Shaping a minibinder for a plant glycoside hydrolase

A tryptophan set in a helix is the most distinctive residue of this site, which also takes in the target's first helix and several loops. The target is a glycoside hydrolase family 3 C-terminal domain-containing protein from rosids, possibly just one domain of it, and the binder is a helical minibinder of 87 residues. All structures and mutational effects here are computed, not measured.

Target sequence: MHRDLAREAVRRSLVLLKNGKDPMEPFLPLERKAKRILIAGTHADDLGNQCGGWTATKYGSSGRITIGTTILEAIKKAVGDDTEIIYEKYPSTETLARQDITFAIVAVGEAPYAEGKGDNSKLVIPLNGADIISSVADKIPSLVILISGRPLVLEPWLLEKIDALVAAWLPGTEGDGIADVIFGDHDFEGQLPVTWFKRVEQLPVNAGDNSYDPLYPLGFGLACNKERG

Starting binder: SNPKELLVLLFLVRMMFLSAAKSDKEREEYNNIYDKWYPKNEAAYNEYLAQDPGEDDYELQEEAEDKMFALVLEMVKEMDKVKKKHQ

Computed backbone of the complex, before any changes:
Amino acid sequence: MHRDLAREAVRRSLVLLKNGKDPMEPFLPLERKAKRILIAGTHADDLGNQCGGWTATKYGSSGRITIGTTILEAIKKAVGDDTEIIYEKYPSTETLARQDITFAIVAVGEAPYAEGKGDNSKLVIPLNGADIISSVADKIPSLVILISGRPLVLEPWLLEKIDALVAAWLPGTEGDGIADVIFGDHDFEGQLPVTWFKRVEQLPVNAGDNSYDPLYPLGFGLACNKERG
Amino acid sequence: SNPKELLVLLFLVRMMFLSAAKSDKEREEYNNIYDKWYPKNEAAYNEYLAQDPGEDDYELQEEAEDKMFALVLEMVKEMDKVKKKHQ
């Protein structure tokens, strides 16, 4: 009952920031019938990380939170048993050297707050997230799913390596909502509710400022082109 | 099932409305509504915890979830009015 609303809210709040290294050749939606895919990152199979702590310090803890669907679990259901899934939080050089992986999905972002702590004044992707993205994207066509309650630093050198980028915010227990959209059952509808800054030194940044120079402006959001697909 | 999921749902609903908003005024109104309803939902959760529920207290869980979900739906109604006003 409430899970249906939660899943819908995740689907409709996802923001597509990049789709394809060439705008004329979209990367999303992902192919369901790939023989082998890599799933990586600190947020791929961790409900605690999916819930976050940036905007609500009263949840994101472990223990009594009931059944949720991780991003990994949702992808497994979406692609079915005929697709081999390799899951490695921190992919090994042996895995990254393989030539038989069709694409990767890298889920990274912010950790839940620890008590008395949790502000990231540099706003970089923590938990070595940028390193995980870079190592995977150098070798395998990659979708990055960013799990955070706010914009994080996205350096141009890192963005150039990524085939697609999704801001998923804090999907909570509803990883299925992400799978619904990245595999094309539903299109992306979300628009940025905040400006995505280029550099932390720009903050605060407001639409309408004379020197408004965002990475992605307030209201930004791509959609997949269903007419070509 | 865990009634704490309804606090997460409140955040998710907020993000859904914010992600569809067309103006700063609309976004501000959604955030004001969220700030009104979050404490009410949290209070309902704390009332549930005060009953010292066990893992097998499914009736208590269901009652708390129903109460908290009704609060989420009230927030949705208020946010829907804002959405229609800005269409």

Each mutant is made from and compared with the reference, the best design so far, which at first is the starting binder.

What do Glu55→Pro and Phe69→Tyr do? The binder's Glu55 lies in a loop without steady target contact, while its Phe69, in helix 3, rests against target Met1 and His2.

Prediction: Essentially no change, so the reference stays. Pro55 meets target Tyr59, and Tyr69 keeps His2 but leaves Met1. Both mutations seem tolerated, though their effects could cancel.

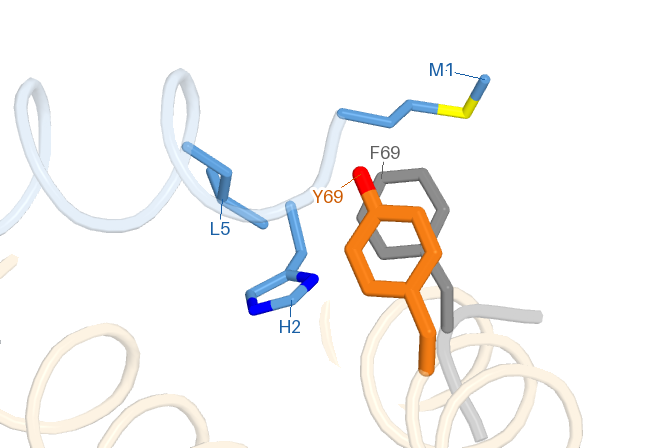
Phe69→Tyr near target Met1, His2 and Leu5, with the old side chain gray, the new one orange and target residues blue. Here and below, any dashes link polar atoms that lie close in one sampled model; the text follows the consensus of the predictions, so the two can differ.

How does the binder fare with Ala20→Pro and Asp24→Ser? Ala20, in helix 1, has no lasting target contact, and Asp24, in helix 2, only grazes target Leu218.

Prediction: This is a far poorer predicted binder, with no reliable placement on the target. Proline may distort helix 1 right beside binder Ser19, whose backbone hydrogen-bonds to that of target Gln191.

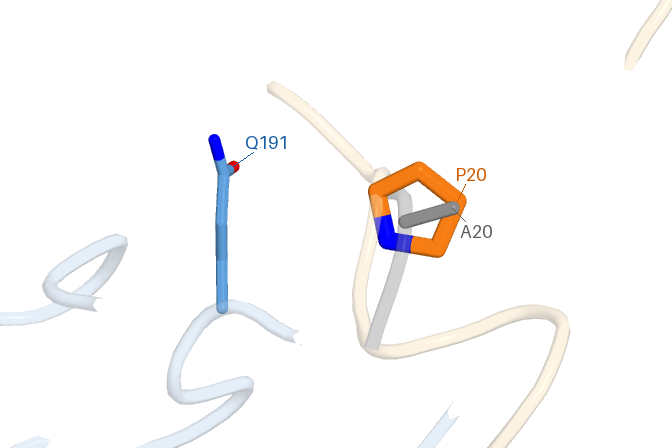
Ala20→Pro, shown with target Gln191.

What follows from Leu12→Tyr and Glu42→Asn? Leu12, in helix 1, nestles against target Ala6, Val10 and Pro171, whereas Glu42, in helix 2, has no steady partner on the target.

Prediction: A large predicted loss. No dependable bound arrangement emerges. The likelier cause is position 12, where a rigid aromatic ring may not fit the space leucine occupies.

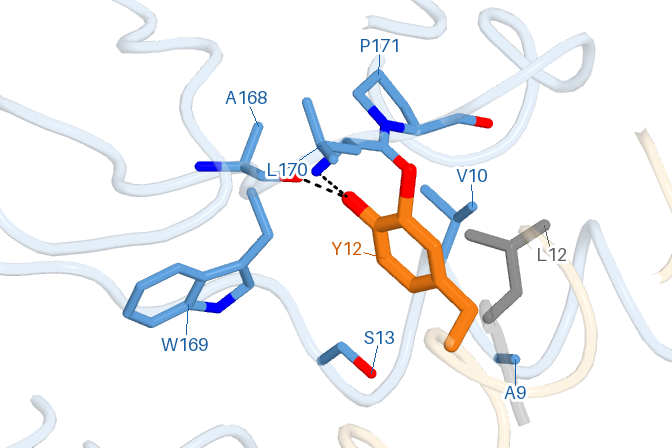
Leu12→Tyr among target Ala9, Val10, Trp169, Leu170 and Pro171.

What about Lys4→Ala and Leu7→Phe, both in helix 1? Lys4 brushes target Tyr59 and Ser61, and Leu7 makes no consistent contact.

Prediction: The pair is computed to be favorable and joins the reference. Ala4 sits against target Thr55, and Phe7 reaches Trp54, the target's helical tryptophan. A larger ring plausibly bridges a gap that leucine cannot, while alanine suits a close approach, but the two contributions cannot be separated.

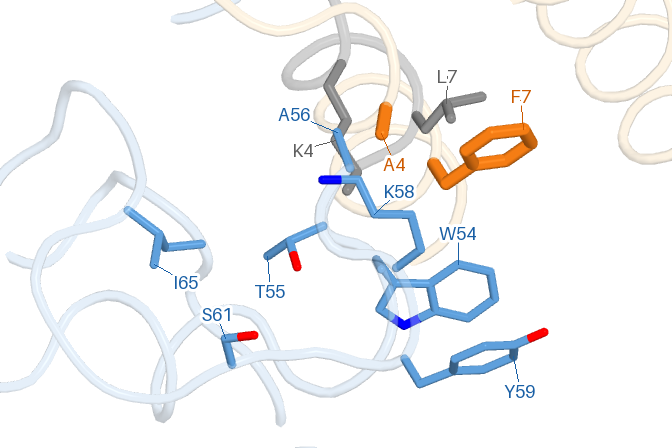
Lys4→Ala and Leu7→Phe with target Trp54, Thr55, Tyr59 and Ser61.

How do Leu9→Ile and Phe69→Tyr compare with this reference? Leu9, in helix 1, lies across target His2, Leu5 and Ala6, and Phe69 touches target Met1 and His2.

Prediction: The mutant is a poorer predicted binder. Ile9 loses target Leu5, Tyr69 trades Met1 for Leu5, and binder Val8 picks up target Gly172. Since Tyr69 appears in an earlier neutral pair, suspicion falls on isoleucine, which branches nearer the backbone and suits a helix less well.

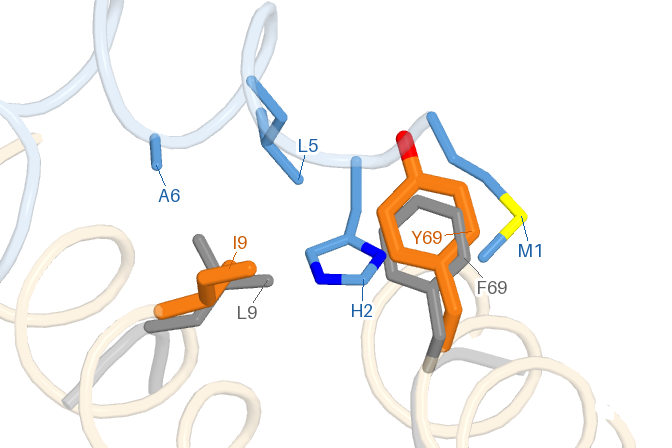
Leu9→Ile and Phe69→Tyr beside target Met1, His2, Leu5 and Ala6.

What is the effect of Phe11→His with Leu18→Phe? Along helix 1, Phe11 leans on target Trp169 and Leu170, and Leu18 on target Pro193.

Prediction: These mutations are computed to be strongly unfavorable, and the binder's position becomes uncertain. Histidine may be too polar for this hydrophobic patch, or phenylalanine too bulky beside Pro193.

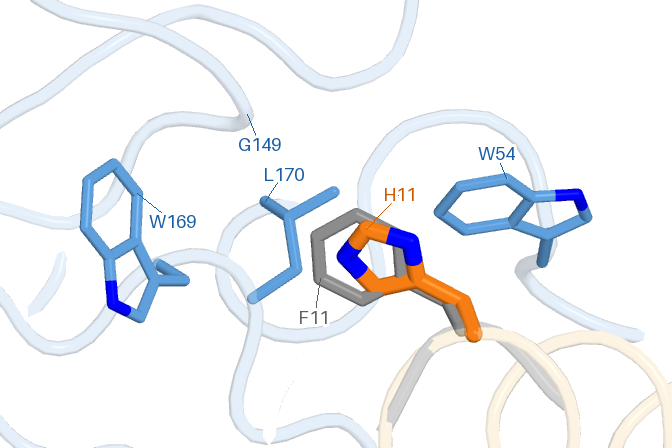
Phe11→His amid target Trp54, Gly149, Trp169 and Leu170.

What happens with Ser19→Ile and Ala21→Val? Ser19, late in helix 1, touches target Ser13 and Gly190 and shares a backbone hydrogen bond with target Gln191, which Ala21 skims from the following loop.

Prediction: The predicted loss is large, and no trustworthy pose remains. A bond between backbones needs the chains to come close, which bulkier, branched side chains could prevent.

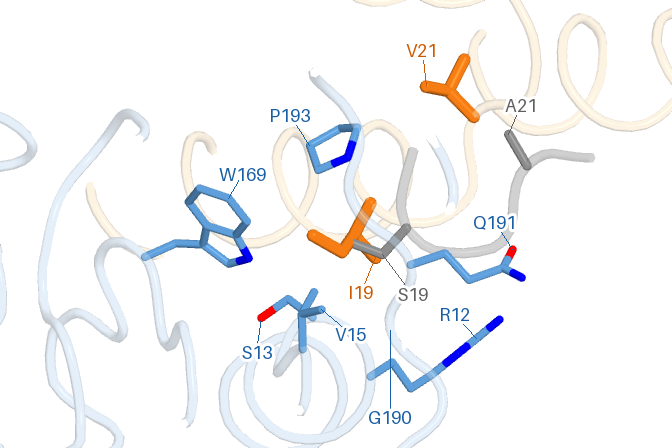
Ser19→Ile and Ala21→Val near target Ser13, Gly190 and Gln191.

Where do Ala4→Asp and Tyr45→Leu lead? Ala4 contacts target Thr55, and Tyr45, in helix 2, just reaches target Ala56.

Prediction: To a predicted loss. Neither new residue holds a contact, and the binder shifts: its Phe7 leaves target Trp54, while its Phe11 moves from target Trp169 and Leu170 onto Trp54. A carboxylate may be poorly accommodated where alanine's methyl group sits, though Leu45 could contribute.

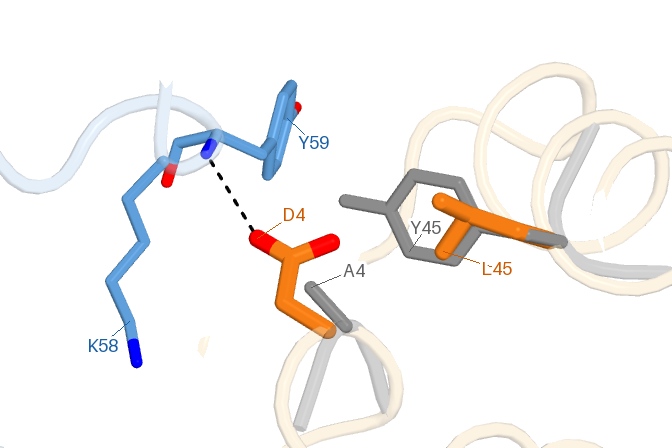
Ala4→Asp and Tyr45→Leu with target Lys58 and Tyr59, the old binder overlaid on the new pose.

What comes of Glu5→Asp and Ala21→Arg? Glu5, in helix 1, hydrogen-bonds to target Thr66 and lies against it and Thr173. Ala21 lightly touches target Gln191.

Prediction: The combination is computed to be unfavorable. Asp5 keeps the Thr66 bond but loses Thr173, Arg21 finds no steady partner, and binder Phe11 adds target Trp54. Aspartate may be too short to span both threonines.

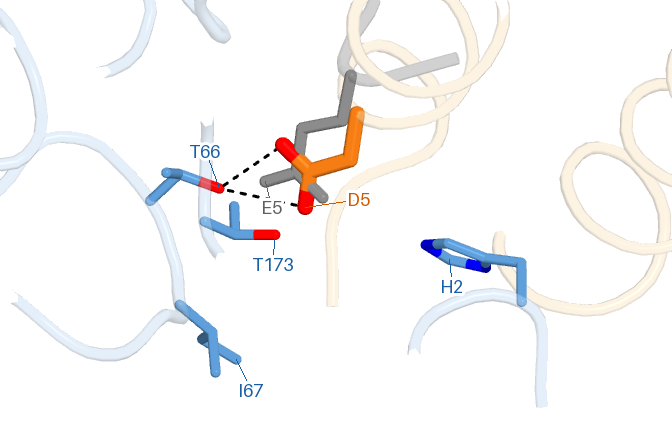
Glu5→Asp with target His2, Thr66, Ile67 and Thr173.

How does the interface respond to Asn2→Asp and Leu12→Lys? Asn2, ahead of helix 1, grazes target Thr55, Ala56 and Thr66, while Leu12 contacts target Ala6, Val10 and Pro171.

Prediction: This makes a poorer predicted binder. Lys12 retains leucine's partners, but Asp2 has no stable contact, and target Trp54 exchanges binder Tyr38 for Phe11. Lysine's flexible chain appears to fit, yet its charge probably carries a cost among nonpolar neighbors.

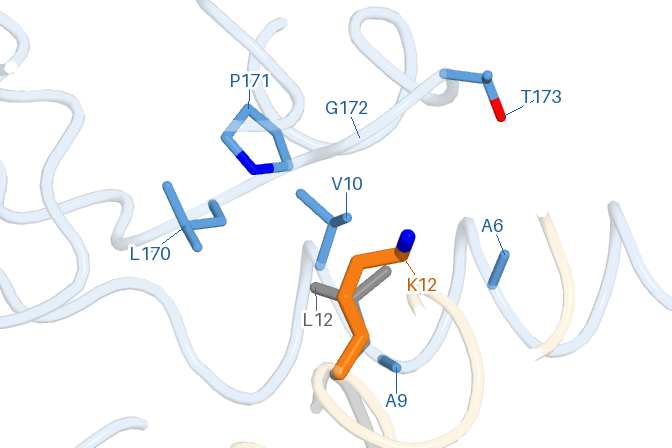
Leu12→Lys among target Ala6, Val10, Leu170 and Pro171.

And Asn2→Glu with Phe69→Pro? Asn2 has only glancing contacts with target Thr55, Ala56 and Thr66, and Phe69 covers target Met1 and His2.

Prediction: A predicted loss. Glu2 engages nothing steadily, and Pro69 scarcely reaches His2. Removing the ring and putting proline into helix 3 are both plausible causes, although an acidic residue at position 2 has now featured in two losses.

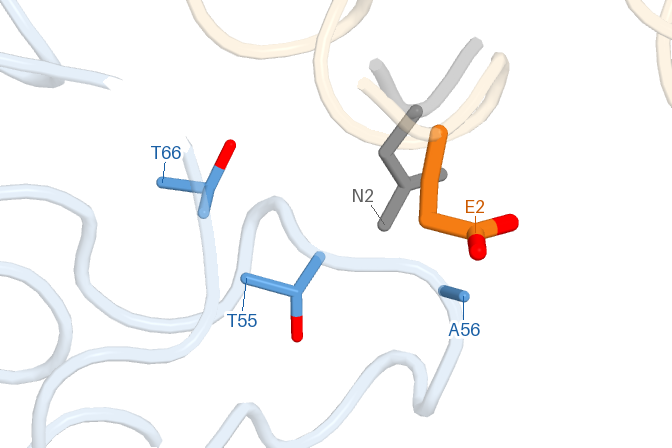
Asn2→Glu near target Thr55, Ala56 and Thr66.

What do Tyr38→Asn and Val76→Pro bring? Tyr38, in helix 2, rests on target Trp54, and Val76, in helix 3, brushes target Leu5.

Prediction: The mutant is a much poorer predicted binder. Asn38 hardly touches Trp54, binder Phe11 gains that contact, and binder Leu12 loses target Ala6. The missing ring may matter, and proline may disrupt helix 3.

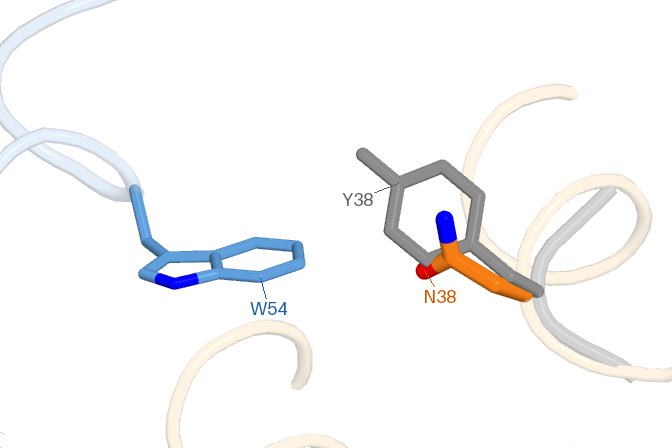
Tyr38→Asn beside target Trp54.

What if helix 2 takes Arg27→Ser and Tyr45→Arg? Arg27 lies against target Leu218, and Tyr45 makes faint contact with target Ala56.

Prediction: A large predicted loss results. Ser27 has no steady contact, while Arg45 hydrogen-bonds to the Ala56 backbone and binder Phe11 adds target Trp54. Losing Arg27's long side chain may outweigh the new bond, or Tyr45 may support the binder's own fold.

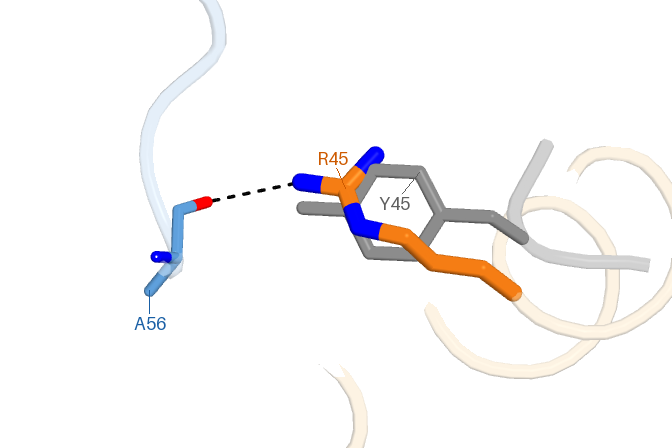
Tyr45→Arg next to target Ala56.

How do Glu5→Trp and Leu18→Met turn out? Glu5 bonds to target Thr66 and touches target Thr173, and Leu18 meets target Pro193.

Prediction: They are computed to be unfavorable. Trp5 leaves both threonines for target His2, while Met18 keeps Pro193. Binder Ser1, Val8 and Phe11 gain target Ile67, Gly172 and Trp54, respectively. The extra packing may not repay the lost hydrogen bond.

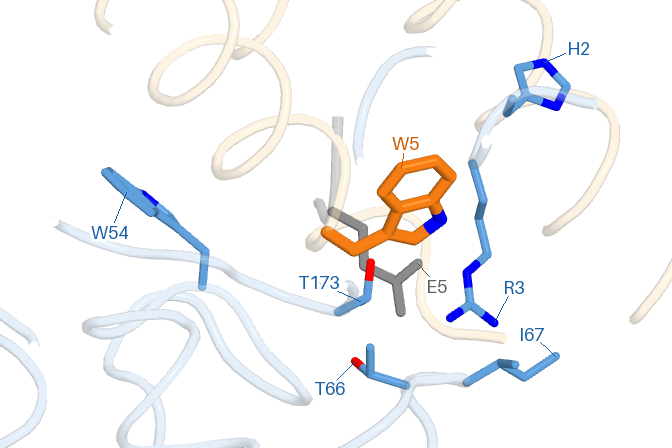
Glu5→Trp with target His2, Thr66, Ile67 and Thr173.

What results from Val8→Asn and Glu55→Pro? Val8, in helix 1, sits against target Trp54, and the binder's loop residue Glu55 has no regular target contact.

Prediction: A predicted gain, and both mutations pass into the reference. Asn8 keeps Trp54 and hydrogen-bonds to the backbones of target Gly52 and Leu170. Binder Phe11 replaces Tyr38 in packing against Trp54. Pro55 makes no steady contact and belongs to an earlier neutral pair, so the likelier cause is the asparagine amide satisfying polar backbone groups that valine cannot.

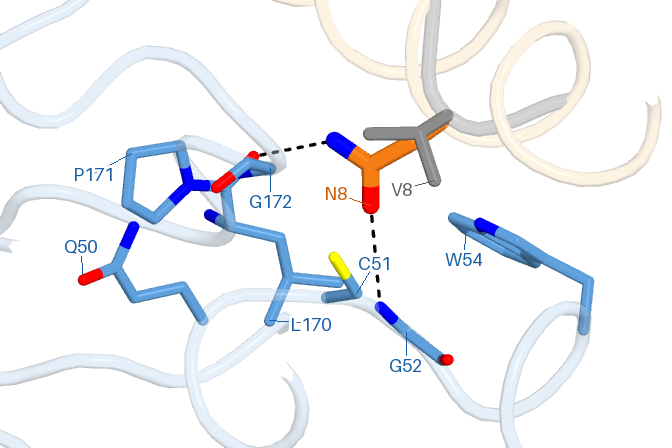
Val8→Asn among target Gly52, Trp54, Leu170 and Gly172.

What changes with Phe7→Tyr and Leu18→Ala? Phe7 contacts target Trp54, and Leu18 contacts target Pro193.

Prediction: The pair is computed to be highly unfavorable. Tyr7 stays on Trp54, but Ala18 nearly loses Pro193, and binder Asn8 gives up its bond to target Gly52. Binder Glu5 gains a bond to target His2, and binder Arg27 reaches Pro193. Reduced packing at position 18 is a likely cause, though the added hydroxyl cannot be cleared.

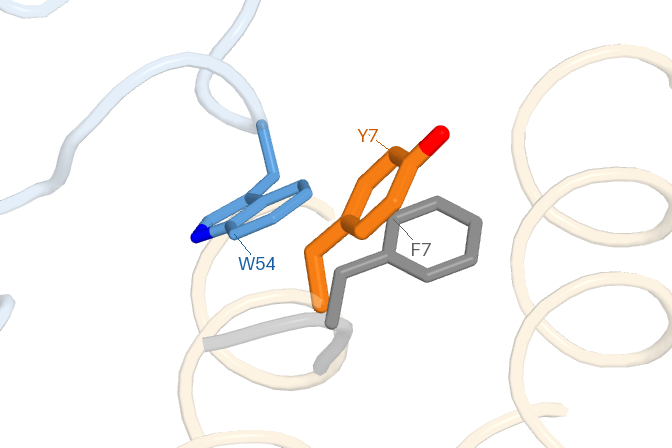
Phe7→Tyr beside target Trp54.

How does the design fare with Leu12→Met and Glu62→Asp? Leu12 touches target Ala6, Val10 and Pro171, while Glu62, in helix 3, has no persistent target contact.

Prediction: It is a better predicted binder and becomes the reference. Met12 keeps Val10 and trades Ala6 and Pro171 for target Ala9, Trp169 and Leu170, while binder Phe11 releases Trp169. Asp62 has no steady contact, which points to methionine without proving it. Its side chain may fit by being more flexible than tyrosine while lacking lysine's charge.

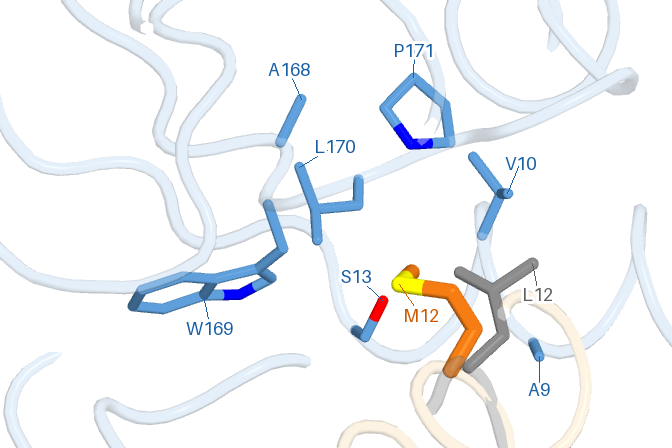
Leu12→Met among target Ala9, Val10, Trp169 and Leu170.

This last reference is the best design overall, a far better predicted binder than the start, with a confidently modelled interface. It carries Lys4→Ala, Leu7→Phe, Val8→Asn, Leu12→Met, Glu55→Pro and Glu62→Asp.

Final binder: SNPAELFNLLFMVRMMFLSAAKSDKEREEYNNIYDKWYPKNEAAYNEYLAQDPGPDDYELQDEAEDKMFALVLEMVKEMDKVKKKHQ

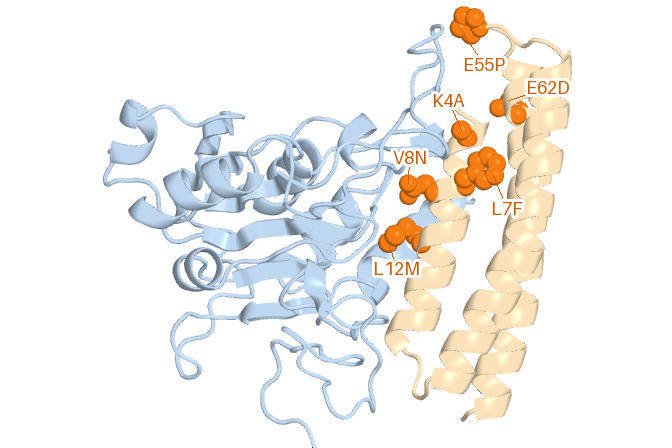
The final complex, with the target pale blue, the binder pale orange and side chains that differ from the start as orange spheres.

What does this target want from a binder?

The predictions favor an interface carried by a largely hydrophobic face of helix 1. Binder Leu6, Leu9, Val13 and Met16 lie along the target's first helix, and the aromatic Phe7 and Phe11 meet target Trp54. Position 12 does best with a flexible, nonpolar methionine, position 4 with a small alanine, and position 18 with leucine against target Pro193.

Polar residues are favored at particular spots: Asn8 bonding to the target backbone, Glu5 long enough to reach target Thr173, and a small Ser19 where the backbones meet at target Gln191. From the other helices, Arg27 rests on target Leu218, Tyr38 hydrogen-bonds to target Trp54, and an aromatic ring at position 69 covers target His2.

Because the mutations come in pairs, individual blame remains an inference. Still, the predictions argue against proline within helices, a ring or charge at position 12, a more polar residue at 11, bulk at 19, aspartate at 4, isoleucine at 9, and shorter side chains at 5, 18, 27 or 38.